Tuning a nanobody against an Acinetobacter signal peptide-containing protein

The nanobody covers a surface of β-strands and adjoining loops on a signal peptide-containing protein from Acinetobacter, where aliphatic and aromatic side chains lie among charged ones. All structures here are predicted, and every verdict on binding is computed from their interfaces rather than measured.

Target sequence: MKSFLISGAFALSLFSTLANAEYYKVYIKRDDSNIYMDTQAKLIIKTKYCYEYIYGEEAILIYDKYSYSNQLIFKNGEKCDVDWIAVIQ

Starting nanobody: QLQLVESGGGLVQAGGSLRLSCTASGSTSVMGWFRQGPGKEREFVAVIDVGDGSTYYVDSVKGRFTISRDNAKNTLYLQMNSLKSEDTAVYYCAALLEGSPDPGLYWGKGTRVTVSS

Predicted structure:
Amino acid sequence: MKSFLISGAFALSLFSTLANAEYYKVYIKRDDSNIYMDTQAKLIIKTKYCYEYIYGEEAILIYDKYSYSNQLIFKNGEKCDVDWIAVIQ
Amino acid sequence: QLQLVESGGGLVQAGGSLRLSCTASGSTSVMGWFRQGPGKEREFVAVIDVGDGSTYYVDSVKGRFTISRDNAKNTLYLQMNSLKSEDTAVYYCAALLEGSPDPGLYWGKGTRVTVSS
């Protein structure tokens, strides 16, 4: 049997590492192919193969700086993988 | 930690050109240019993804500005053509440190561009 999860009795490592992509409401516009900019110009979100158009509307950013599976989720339910973000102080 | 040093700013007449440079003290994953005009907030101008070479620009500079990078010299460029008075600003180099999960940008001290009419 191949276990995608460690045995049920040993869920401890999953418990300690399953935290914690955070969900952020972002208000974004698409500035270029794969570039979404926060309307206050404080955040750049670069996506992979993302063709969704948005102009000053709400979306959800699922983000953890240690994750390789971050996502940008649009109101129409479409999801794009996030390549990187950059925070403008 | 990453140090960024810009150069190439100056006074230029409208319609003219300038080339800005920025040398980074270490490896970067993303580099870009921002600018701050008089009485304005700092705004995005252009960015290059160092890994795949893709480039992205704010609409107001598309077709006039070109971002590029010389990997061997660890140097970022901004070629600015057909300059307008609205391009007057302090231009800042910014970068993400390669290998860091921290999304915070590092910043240069800026170089001033003045476009006279």

Numbering runs sequentially along each chain, without an antibody scheme. Each trial alters the best design so far, called the reference, and is compared with it.

1. What does L105V do at the end of the binder's CDR3 loop? Result: It is predicted to impair binding severely. L105 rests against target A86 and I88 and forms a backbone hydrogen bond with target V87. With valine, the binder cannot be placed reliably, perhaps because this position needs leucine's reach.

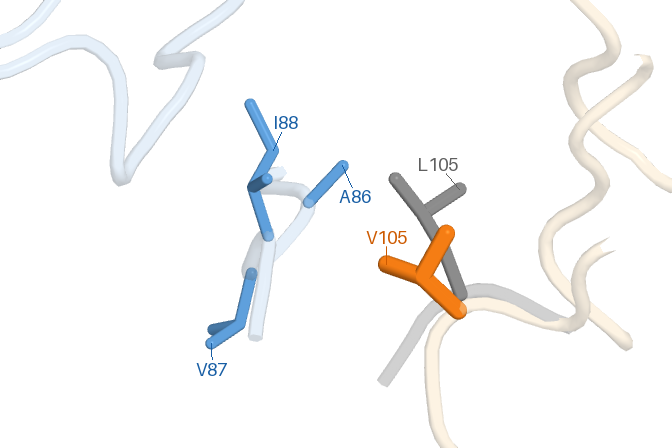
L105V is laid onto the earlier pose near target A86, V87 and I88, with the old side chain gray, the new one orange and target residues blue. These views use one predicted model apiece and draw its polar contacts as dashes; the text counts only contacts that most of the models share.

2. How does V30Y, in CDR1, fare? Result: The variant greatly underperforms in silico. V30 lies against target W84, whereas the tyrosine variant has no dependable pose. A broad, rigid ring may not fit beside the tryptophan.

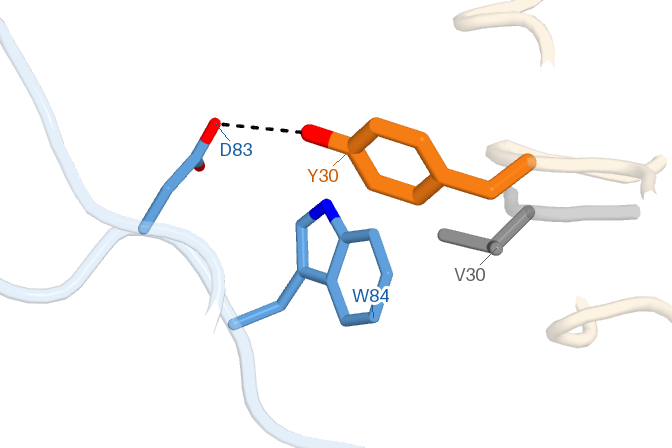
V30Y is shown with target D83 and W84.

3. What happens when G104N adds a side chain in CDR3? Result: The modelled interface improves, and N104 joins the reference. Glycine only grazes target V87, and asparagine grazes both V87 and Q89. Such light contacts do not explain the gain.

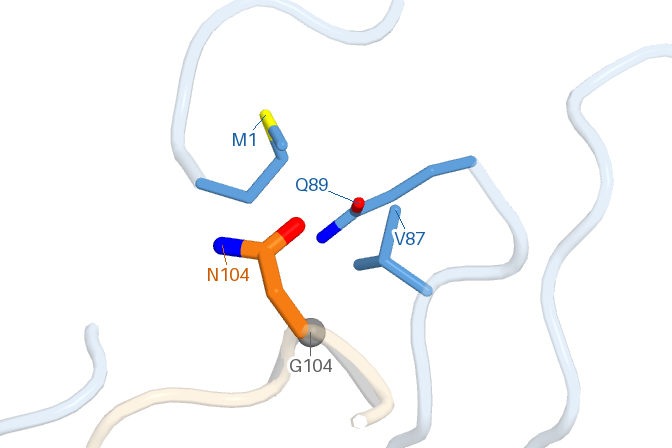
G104N is shown with target V87 and Q89.

4. What about asparagine next door, with P103N? Result: This is expected to be a much weaker binder. P103 nestles against target I85 and V87. Asparagine keeps the I85 contact and the backbone hydrogen bond to V87, and adds a hydrogen bond to target Y63. However, it stops packing against V87, and binder P101 loses target Y66. The polar gain apparently cannot repay the lost packing.

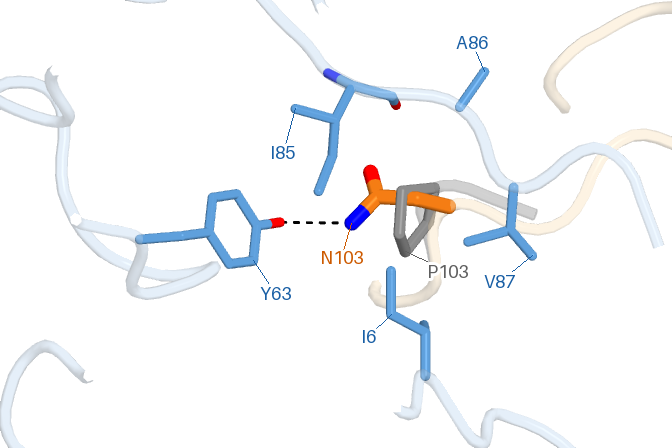
P103N is shown near target Y63, I85 and V87, with the old binder laid onto the new pose.

5. And the longer amide of P103Q? Result: It is predicted to be harmful. Glutamine also retains target I85 and the backbone bond while giving up packing against V87. Together, these trials suggest that proline's compact, nonpolar ring suits this strand.

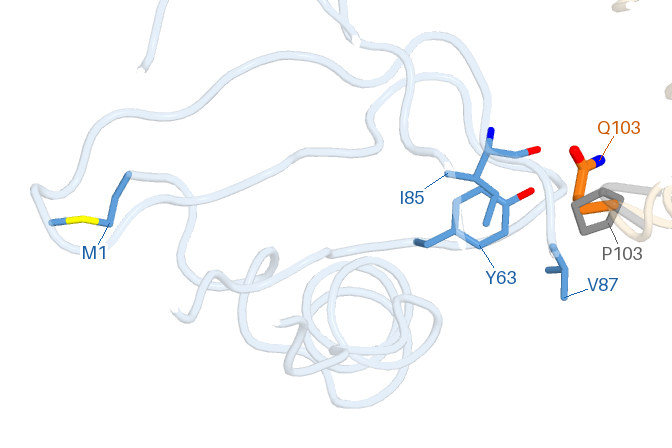
P103Q is shown with target Y63, I85 and V87.

6. What follows from the hydrophobic substitution N104L? Result: The modelled interface deteriorates. Leucine presses against target V87 and Q89, which asparagine merely brushes, so closer contact is not always a gain. The position may be exposed enough to prefer a polar group.

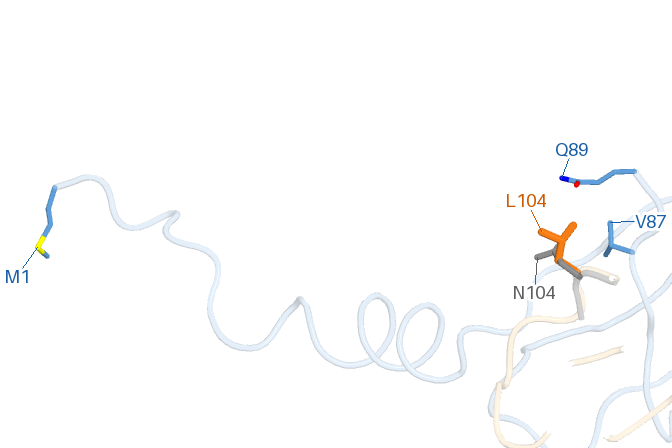
N104L is shown with target V87 and Q89.

7. Back in CDR1, what does V30M bring? Result: It outperforms the reference in silico and is carried forward. Methionine, like valine, sits against target W84, and its flexibility may allow a fit that tyrosine cannot achieve. Elsewhere, binder D49 gains packing against target K46, binder S54 meets target I35, and binder T55 forms a backbone hydrogen bond to target S33. Binder L105 loses packing against target V87. The binder seems to settle differently as a whole.

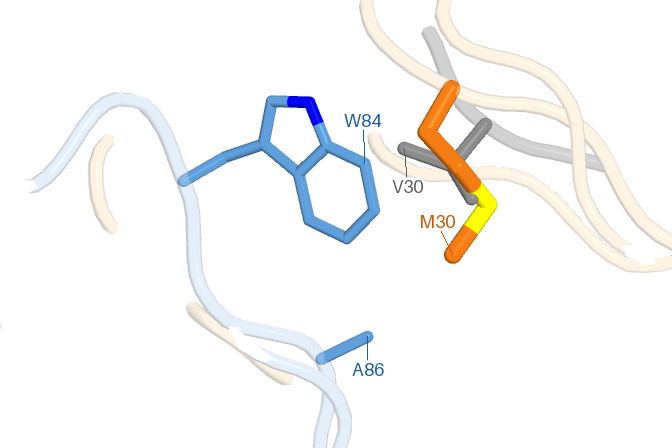
V30M is shown with target W84 and A86.

8. How do S54A in CDR2 and P101I in CDR3 act together? Result: The pair is predicted to improve binding, and both enter the reference. Alanine keeps serine's contact with target I35. Isoleucine keeps proline's contacts with target Y66 and Y68 but leaves K65. Both put nonpolar groups against nonpolar surfaces, though neither can be credited alone.

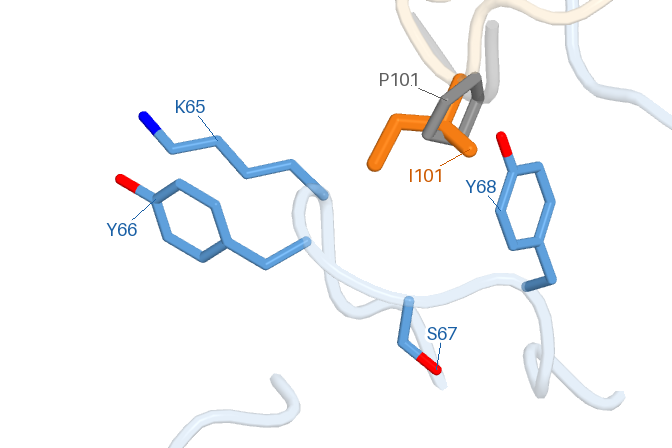
P101I is shown with target K65, Y66 and Y68.

9. What comes of enlarging the ring just past CDR2 with Y56W? Result: A weaker binder is expected. Y56 lies across target R30, I35 and M37. Tryptophan keeps I35 and M37 but trades R30 for target K29, suggesting that the larger ring sits less well.

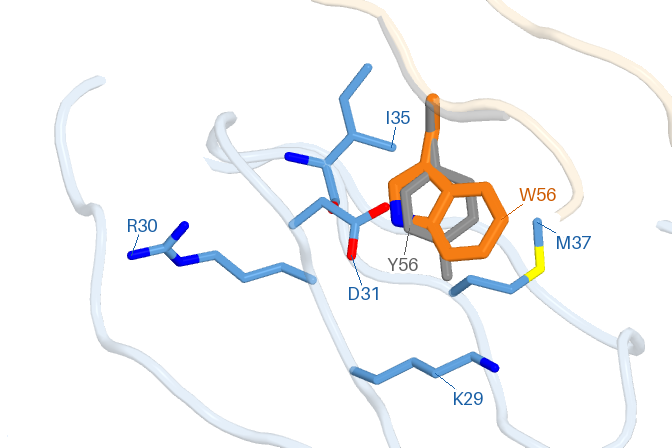
Y56W is shown with target K29, R30, I35 and M37.

10. What if Y56N puts a small polar group there? Result: The variant underperforms in silico. Asparagine touches target I35 and hydrogen-bonds to its backbone, but loses R30 and M37. Binder G99 loses its backbone hydrogen bond to target Y68, and binder I101 also leaves that tyrosine. These losses seem to outweigh a new salt bridge from binder D59 to target K29 and packing of binder L105 against target I88.

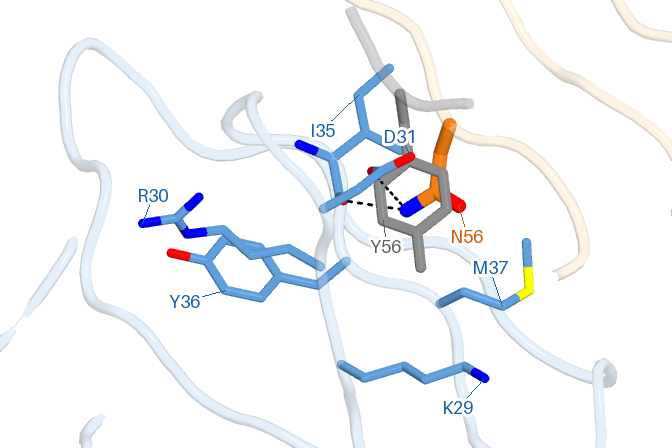
Y56N is shown with target K29, R30, I35 and M37.

11. How does the aliphatic Y56I compare? Result: It is predicted to impair binding. Of tyrosine's target partners, isoleucine reaches only I35, and binder F44 loses target I44. Of the residues tried, tyrosine appears best shaped to span this patch.

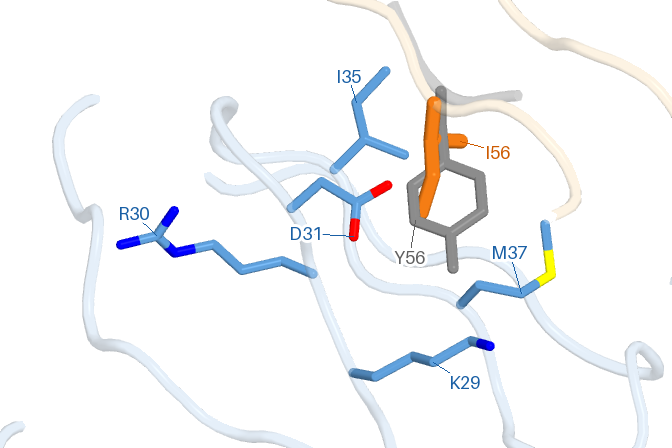
Y56I is shown with target R30, I35 and M37.

12. What is the effect of T55P in CDR2 with I101E in CDR3? Result: The modelled interface deteriorates. Proline preserves the backbone hydrogen bond to target S33. Glutamate keeps target Y68 but loses Y66, and binder G99 no longer bonds to Y68. A charge may suit these aromatic rings poorly, although the proline could also contribute.

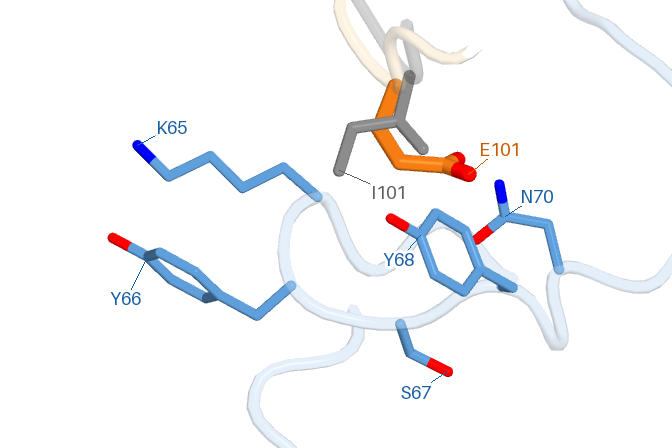
I101E is shown with target Y66 and Y68.

13. What about V47M, just before CDR2, combined with T55H? Result: Together they are predicted to be harmful. Methionine adds target W84 to valine's contact with I35, and histidine keeps the backbone bond to target S33. Binder L105 and W107 gain target I88, but binder G99 and I101 both lose target Y68. Releasing that loop may be the cost, with neither substitution isolated as its cause.

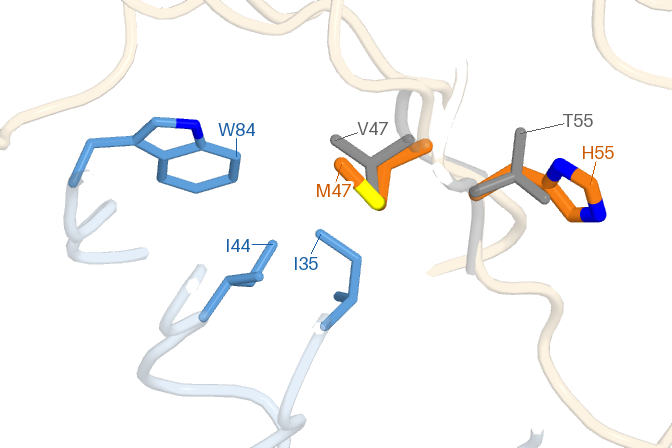
V47M and T55H are shown with target I35, I44 and W84.

14. How does CDR3 respond to L105S? Result: The variant is expected to be a far weaker binder. Leucine covers target A86 in the reference, while serine yields no trustworthy placement. As with valine, a shorter side chain probably leaves this nonpolar spot unfilled.

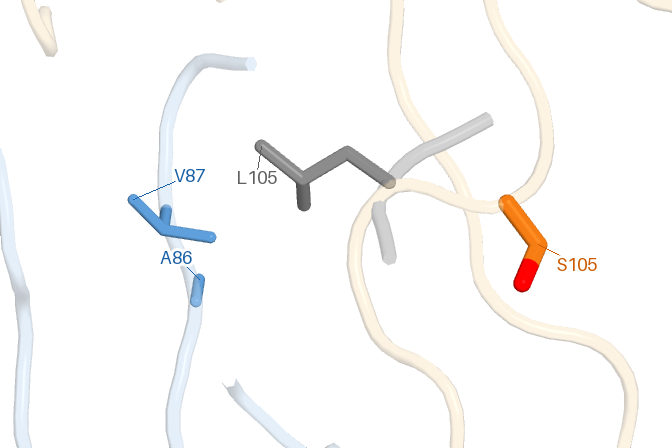
L105S is shown with target A86 and V87.

15. What do S29R in CDR1 and L96F at the base of CDR3 produce? Result: The pair underperforms in silico. Serine only skims target W84, whereas arginine lies against it and forms a salt bridge with target D83. Leucine fits against target W84 and A86, but phenylalanine just brushes W84 and I85. Binder F44 also loses target I44, and binder G99 and I101 lose target Y68. The lost contacts plausibly outweigh the new charge pair, though the substitutions' effects cannot be separated.

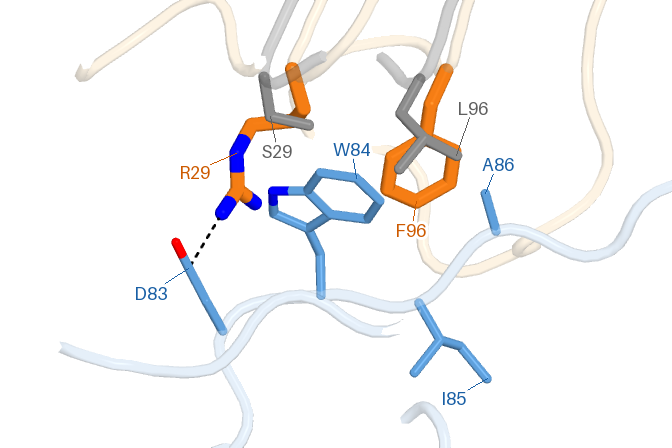
L96F and S29R are shown with target D83, W84, I85 and A86.

16. What happens with D52I in CDR2 alongside L96I? Result: The modelled interface deteriorates sharply. In the reference, D52 forms a salt bridge with target K46, and L96 contacts target W84 and A86. The variant has no reliable pose, which could reflect the missing charge, isoleucine's different branching, or both.

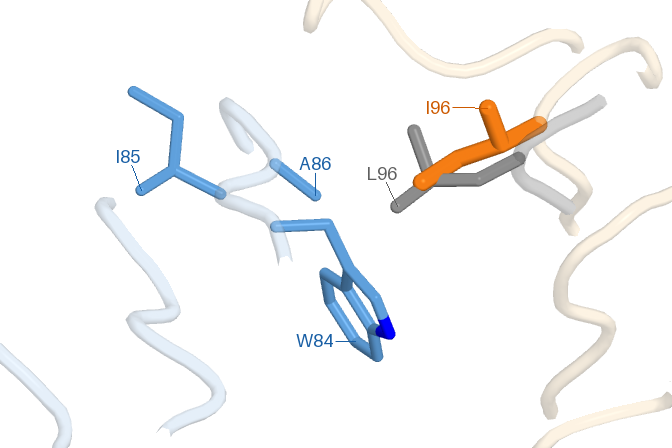
L96I is shown with target W84, I85 and A86.

The best design is the reference from trial 8, carrying V30M, S54A, P101I and G104N. It is expected to be a much stronger binder than the starting nanobody.

Final sequence: QLQLVESGGGLVQAGGSLRLSCTASGSTSMMGWFRQGPGKEREFVAVIDVGDGATYYVDSVKGRFTISRDNAKNTLYLQMNSLKSEDTAVYYCAALLEGSIDPNLYWGKGTRVTVSS

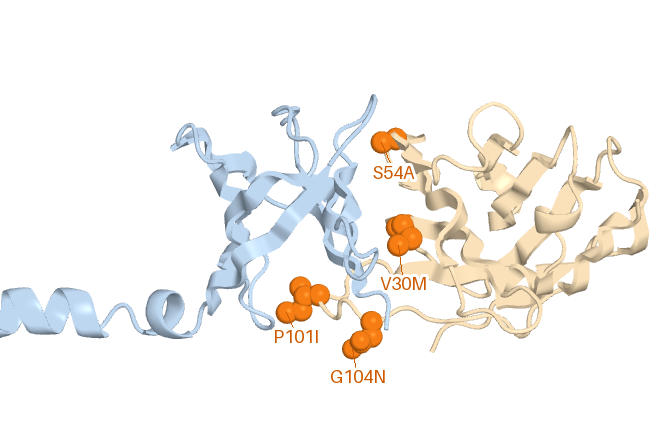
The final complex is shown with the target pale blue, the binder pale orange and side chains that differ from the start as orange spheres.

What does this target want from a binder? The predictions favor well-fitted nonpolar side chains along the target strand from W84 to V87: flexible M30, leucines at binder positions 96 and 105, and P103 with its backbone bond to V87. Beside that proline, they prefer polar N104.

Binder F44, V47, A54 and Y56 cover the target patch around I35 and M37, and binder F34 covers target I88. Acidic binder residues D49 and D52 pair with target K46, and binder K62 with target D31. Binder G99 and nonpolar I101 hold the target loop bearing Y66 and Y68.

On the binder, the predictions disfavor shortening L105, placing tyrosine at 30, exchanging P103 for an amide and replacing Y56. They also suggest caution with any new contact that comes at the expense of the target's tyrosine loop.